# Mutating a minibinder against a bacterial GrpB family protein

Our target is a bacterial GrpB family protein: MDMPPSGQAYKPGREIVLAPHSTAWGPAFEREASAIREALSDLSIELHHVGSTAIPGIVAKPVIDMLGIVPAVEELDVCVHRLAALEYEALGEFGIPGRRYFRRDGPDGARTHQLHAFSGGSPEIQRHLDYLRGFPAEAASYATLKQGLARRCGDDMHAYSDGKSEFIGVIERRAAAWRLRVGSSHSSTQVV

Our starting binder: MTREEIINLMRAVSWDMFNELRDMHDELEAIKNPSEEDKEMLKEVIEMKQELMSIALSLEKLAS

All the structures here are computer models, and every effect on binding is predicted from them rather than measured.

## M17→Q

We would expect M17→Q to bind far more weakly than the parent, our best design so far. Binder M17, in the first helix, only grazes target I168 and I171, yet the mutant cannot be placed reliably. Perhaps a polar amide suits these greasy surroundings poorly.

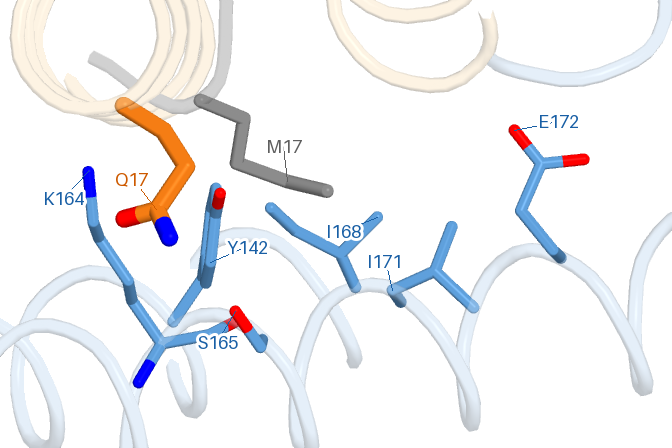
M17→Q near target Y142, I168 and I171, with the old side chain gray, the new one orange and target residues blue. In every panel, a dashed line is a polar contact in that particular model; the description keeps to bonds found in a majority of the models.

## H25→T

Predicted binding after H25→T is much worse than the parent's. Further along the first helix, H25 rests against target F94. Threonine is short, branched and less comfortable in a helix, and the model finds no convincing complex.

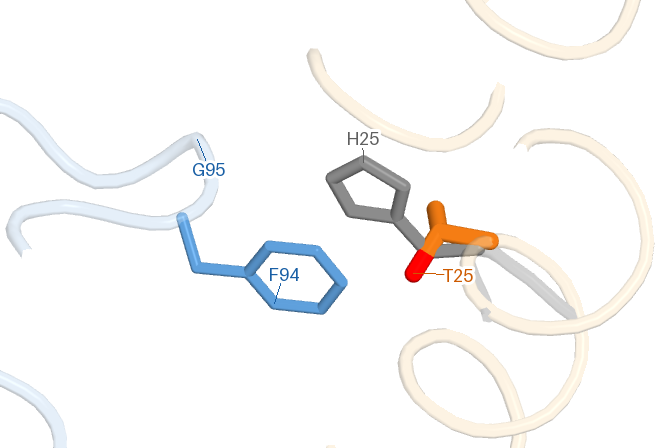
H25→T laid onto the parent's pose, beside target F94 and G95.

## H25→L

Against the same parent, H25→L also sharply diminishes predicted binding, again without a dependable pose. Leucine is hydrophobic and favors helices, so the shared problem may be losing histidine's flat ring against target F94.

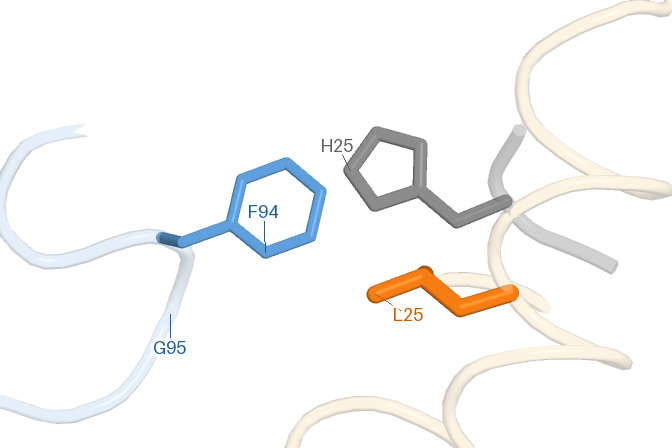
H25→L beside target F94 and G95.

## L9→E + E44→K

With L9→E + E44→K, predicted binding goes up. L9 lay against target I58 and A143, whereas E9 has no lasting contact, and binder position 44 has none before or after. The binder shifts, bringing its K61 against target L129. That repositioning may help, though we cannot credit either mutation alone. This becomes the parent.

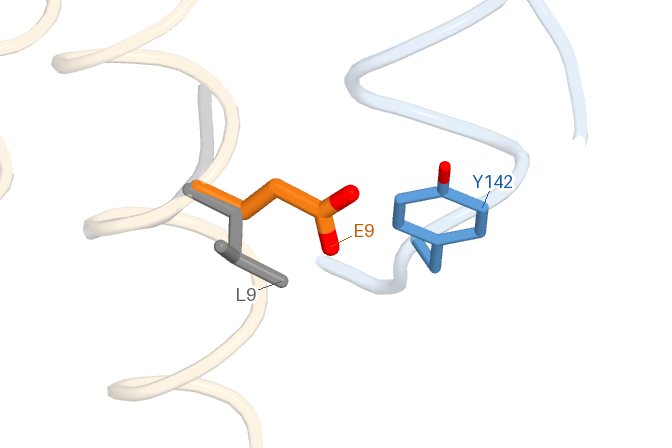
L9→E near target Y142, with the old binder laid onto the new pose.

## L57→Q

We would expect L57→Q to bind far less tightly than this new parent. L57, in the second helix, nestles against target L67 and F118. Glutamine leaves the pose uncertain, plausibly because this hydrophobic patch offers its amide little to bond with.

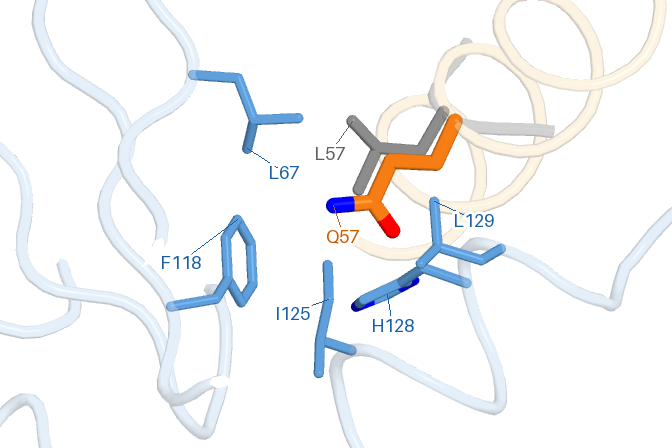
L57→Q laid onto the parent's pose, near target L67, F118 and I125.

## I7→V

Computed binding after I7→V is about level with the parent's. The pose moves, but neither side chain keeps hold of the target, so trimming one carbon seems to matter little. We keep isoleucine.

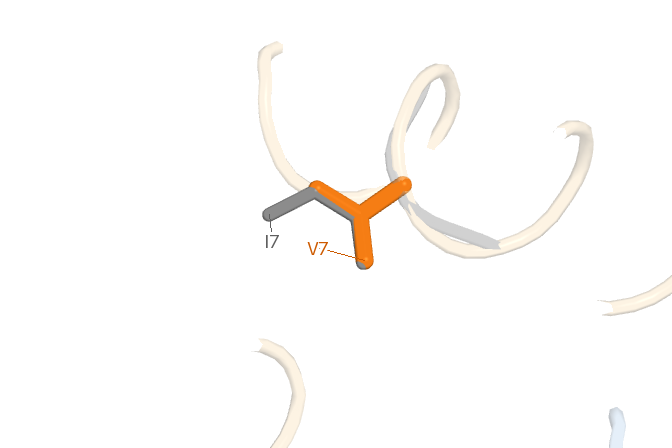
I7→V with the old binder laid onto the new pose and no target residue close enough to draw.

## N19→E + L21→D

Compared with the parent, N19→E + L21→D lowers predicted binding. Binder N19 hydrogen-bonds to target D65 and Q114; E19 bonds to target S52 instead and puts negative charge near D65. Binder D21 makes a salt bridge to target K164 where leucine had no stable partner, but binder D16 loses target S52. Repulsion and rearrangement may outweigh the gains.

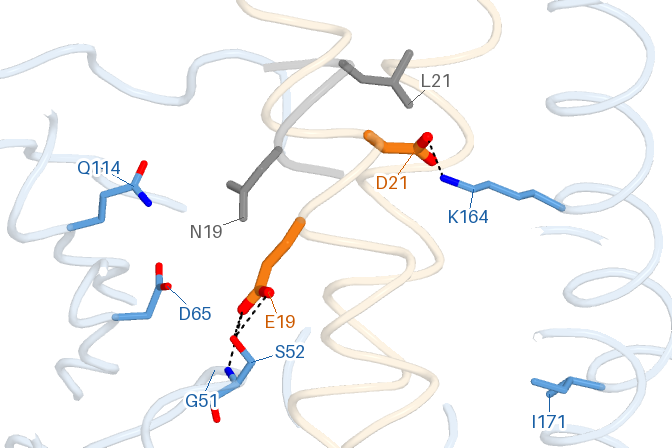
N19→E + L21→D with target S52, D65, Q114 and K164.

## E37→K + E51→Q

For E37→K + E51→Q, predicted binding stays roughly put. Neither glutamate engaged the target consistently; now K37 brushes target H158 and Q51 meets target I168. As the binder moves, its E20 pairs with target K164, while its S54 and S58 lose hydrogen bonds to target H128. These trades may cancel, and the parent stays.

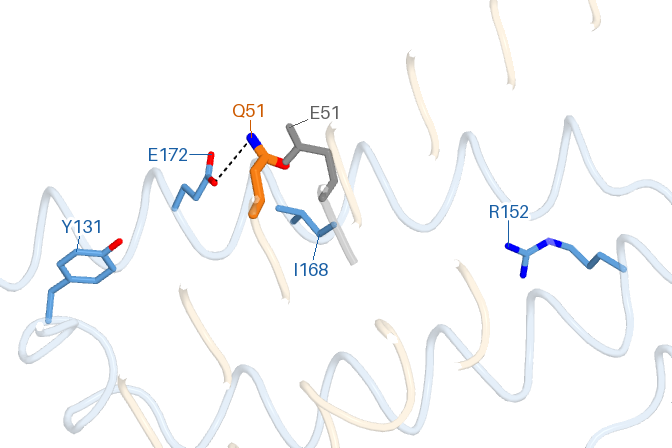
E51→Q near target Y131, I168 and E172.

## R3→H + N8→L

We would expect R3→H + N8→L to bind much more weakly than the parent. H3 reaches target P136, which arginine did not, but L8 only skims target I55, where asparagine sat snugly. In the shifted pose, binder D16 and N19 lose hydrogen bonds to target S52 and D65. The contacts do not clearly explain so large a drop.

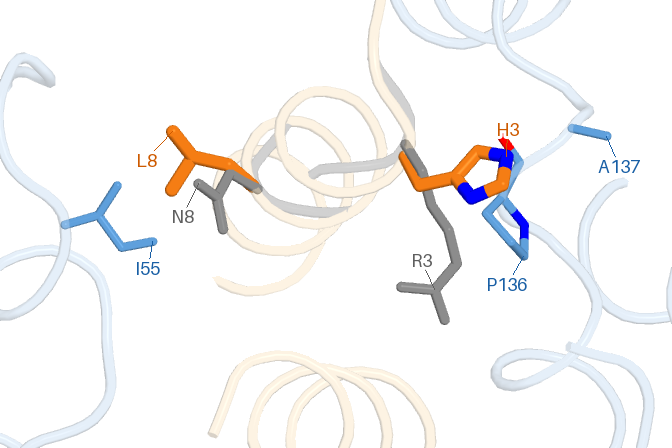
R3→H + N8→L near target I55 and P136, with the old binder laid onto the new pose.

## N19→K + L52→M

Predicted binding after N19→K + L52→M falls far below the parent's, with no trustworthy pose. Binder L52 only brushed target F167, while N19 bonded to target D65 and Q114. Lysine complements aspartate's charge but may lack asparagine's compact fit, though the methionine could also be responsible.

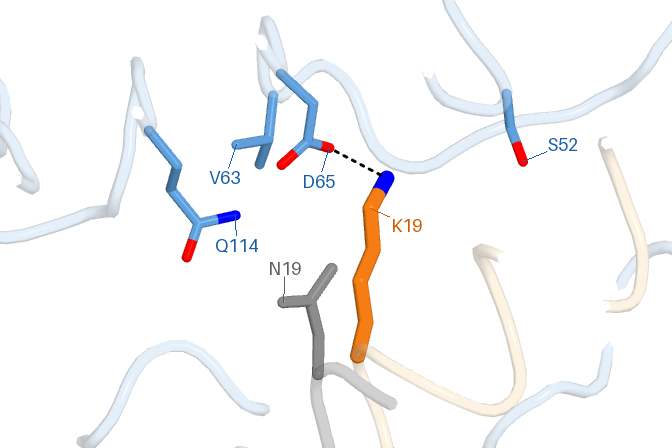
N19→K near target S52, D65 and Q114.

## M53→F + S58→G

Relative to the parent, M53→F + S58→G improves predicted binding. F53 keeps methionine's contacts with target I96, H116 and F118 and adds H128, so a broad ring may fill this aromatic-rich site better. Serine 58 bonded to the target's H128 backbone and leaned on L132; glycine touches them only lightly.

The pose shifts, and binder E60 bonds to the target's G51 backbone. Binder D16 and N19 lose target S52 and D65 here too, so those bonds are evidently not indispensable. We carry both mutations forward, their contributions unseparated.

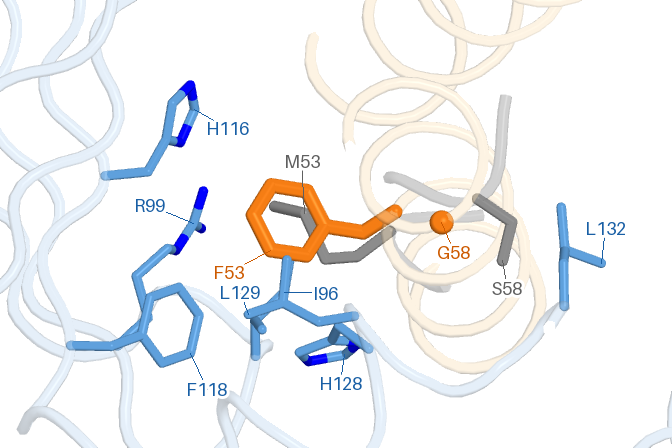
M53→F + S58→G among target I96, H116, F118, H128 and L132.

## N19→L + D26→F

With N19→L + D26→F, predicted binding goes down steeply, and no reliable pose emerges. In this parent, N19 just reaches target Q114, while D26 lies against target F94 and forms a salt bridge with target R103. Phenylalanine cannot make that bridge, and leucine's side chain cannot hydrogen-bond. Either could hurt.

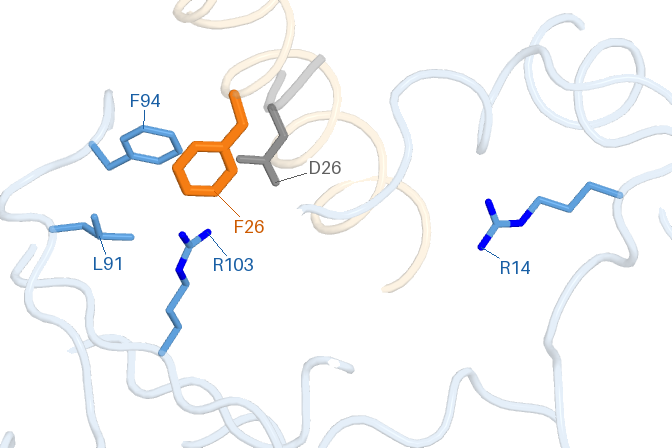
D26→F near target F94 and R103.

## L57→F

We would expect L57→F to bind far more weakly than the parent. L57 now sits against target L67 and H128, and with phenylalanine the placement becomes uncertain. Since glutamine also fared badly, this site probably needs leucine's shape as well as its hydrophobicity.

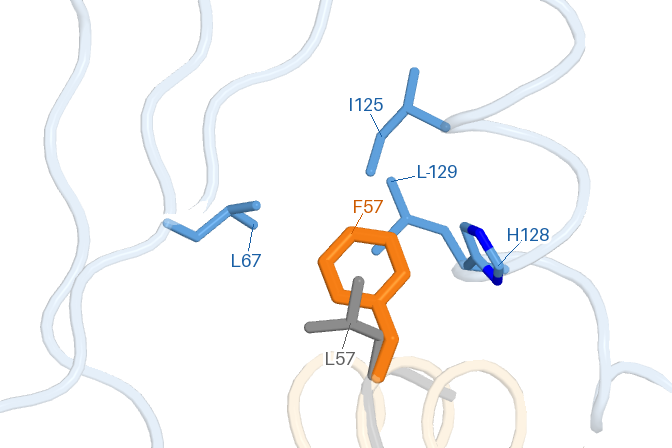
L57→F laid onto the parent's pose, near target L67, I125 and H128.

## E60→D

Computed binding after E60→D is worse than the parent's. Aspartate keeps the hydrogen bond to the target's G51 backbone but loses glutamate's packing on target V50, and binder L62 leaves target L132. With the charge unchanged, length seems to matter.

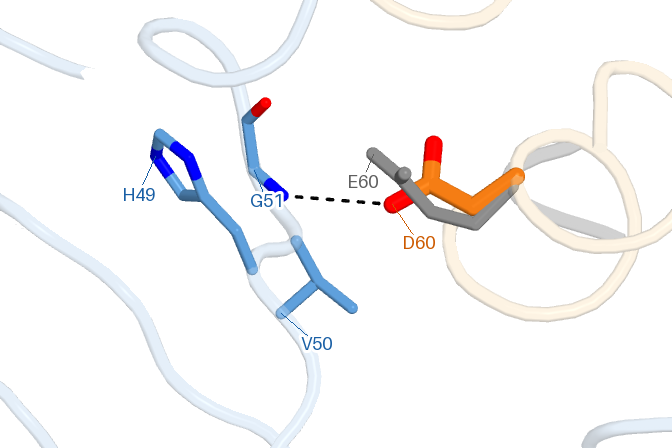
E60→D beside target H49, V50 and G51.

## S14→N

Set against the parent, S14→N greatly weakens predicted binding. Serine grazed target K146; asparagine contacts and hydrogen-bonds to target Y142, while binder E60 loses its bond to target G51. These contacts hardly account for the drop, and they show that a new hydrogen bond guarantees nothing.

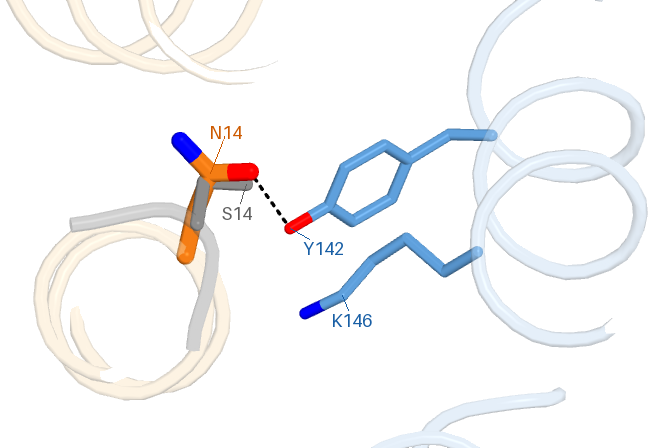
S14→N beside target Y142 and K146.

## R22→W + S54→Q

For R22→W + S54→Q, predicted binding drops heavily, and the model settles on no clear complex. R22 bonded to target Q114 while sitting near positively charged target R111. S54 bonded to target H128 and fitted against target Y131. Tryptophan's bulk or glutamine's extra length might crowd either site.

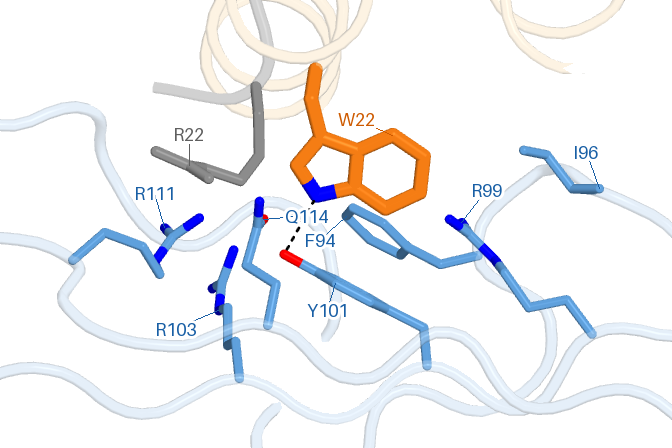
R22→W among target F94, R103, R111 and Q114.

## R22→G

We would expect R22→G to bind more tightly than the parent. Glycine gives up the bond to target Q114 and only brushes target F94, but it removes the like charge beside target R111. Binder D16 and N19 regain target S52 and D65, and binder A12's backbone bonds to S52, although binder E60 loses target G51. Less repulsion and less bulk probably let the first helix settle. This becomes the parent.

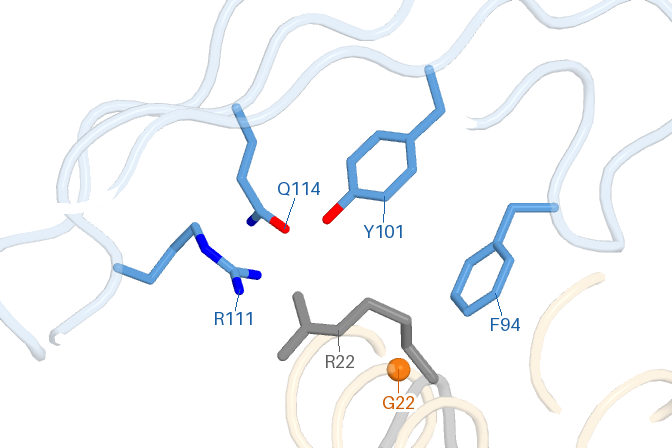
R22→G near target F94, R111 and Q114.

## K49→F + E60→L

Predicted binding after K49→F + E60→L is far poorer than the parent's, with no credible pose. K49, despite nearby target R99, bonds to the target's F94 backbone and lies along I96, while E60 touches target V50. Phenylalanine cannot supply that hydrogen bond, but leucine may share the blame.

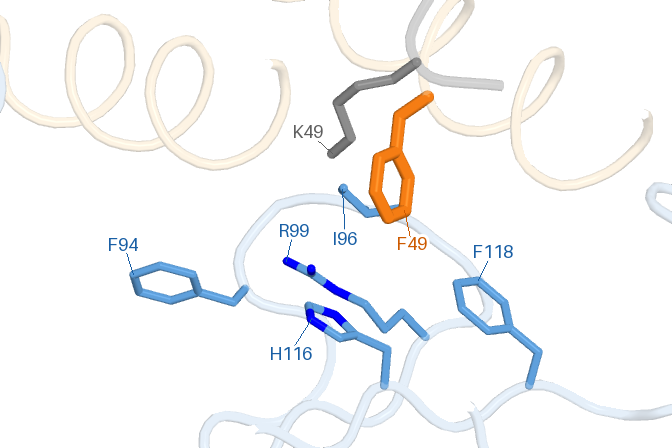
K49→F near target F94, I96 and R99.

## What this target wants

Our best design carries L9→E + E44→K + M53→F + S58→G + R22→G. It has a confidently modelled interface and is predicted to bind far better than the starting binder.

Its sequence: MTREEIINEMRAVSWDMFNELGDMHDELEAIKNPSEEDKEMLKKVIEMKQELFSIALGLEKLAS

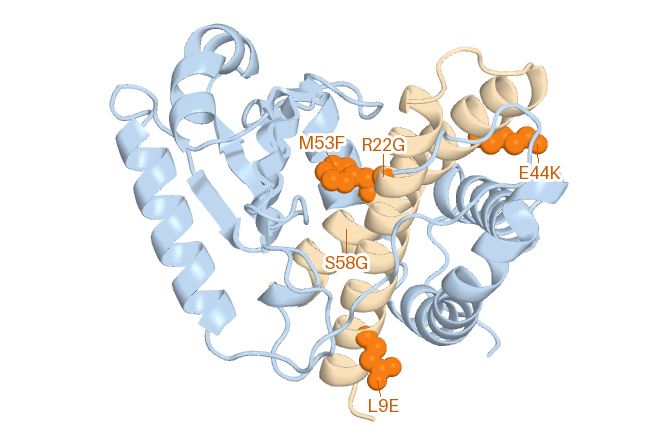
The final complex, with the target pale blue, the binder pale orange and side chains that differ from the start as orange spheres.

The predictions favor carefully fitted nonpolar contacts: methionine at binder position 17, now against target L149 and C153, and leucine at 57, against target H128. Binder F53 lies among target I96, H116, F118 and H128, though it was only tested alongside G58. Around target F94, they favor histidine at binder 25 and, less certainly, lysine at 49 and an aspartate at 26 that pairs with target R103.

They also favor small residues at binder 14 and 22, and glutamate's reach at 60, toward target V50. With evidence only from paired mutations, they lean toward asparagine at 19, for target D65 and Q114, and serine at 54, for target H128.

What they suggest avoiding is positive charge beside target R111, negative charge beside target D65, polar groups in the hydrophobic patches, and extra bulk where a side chain already fits.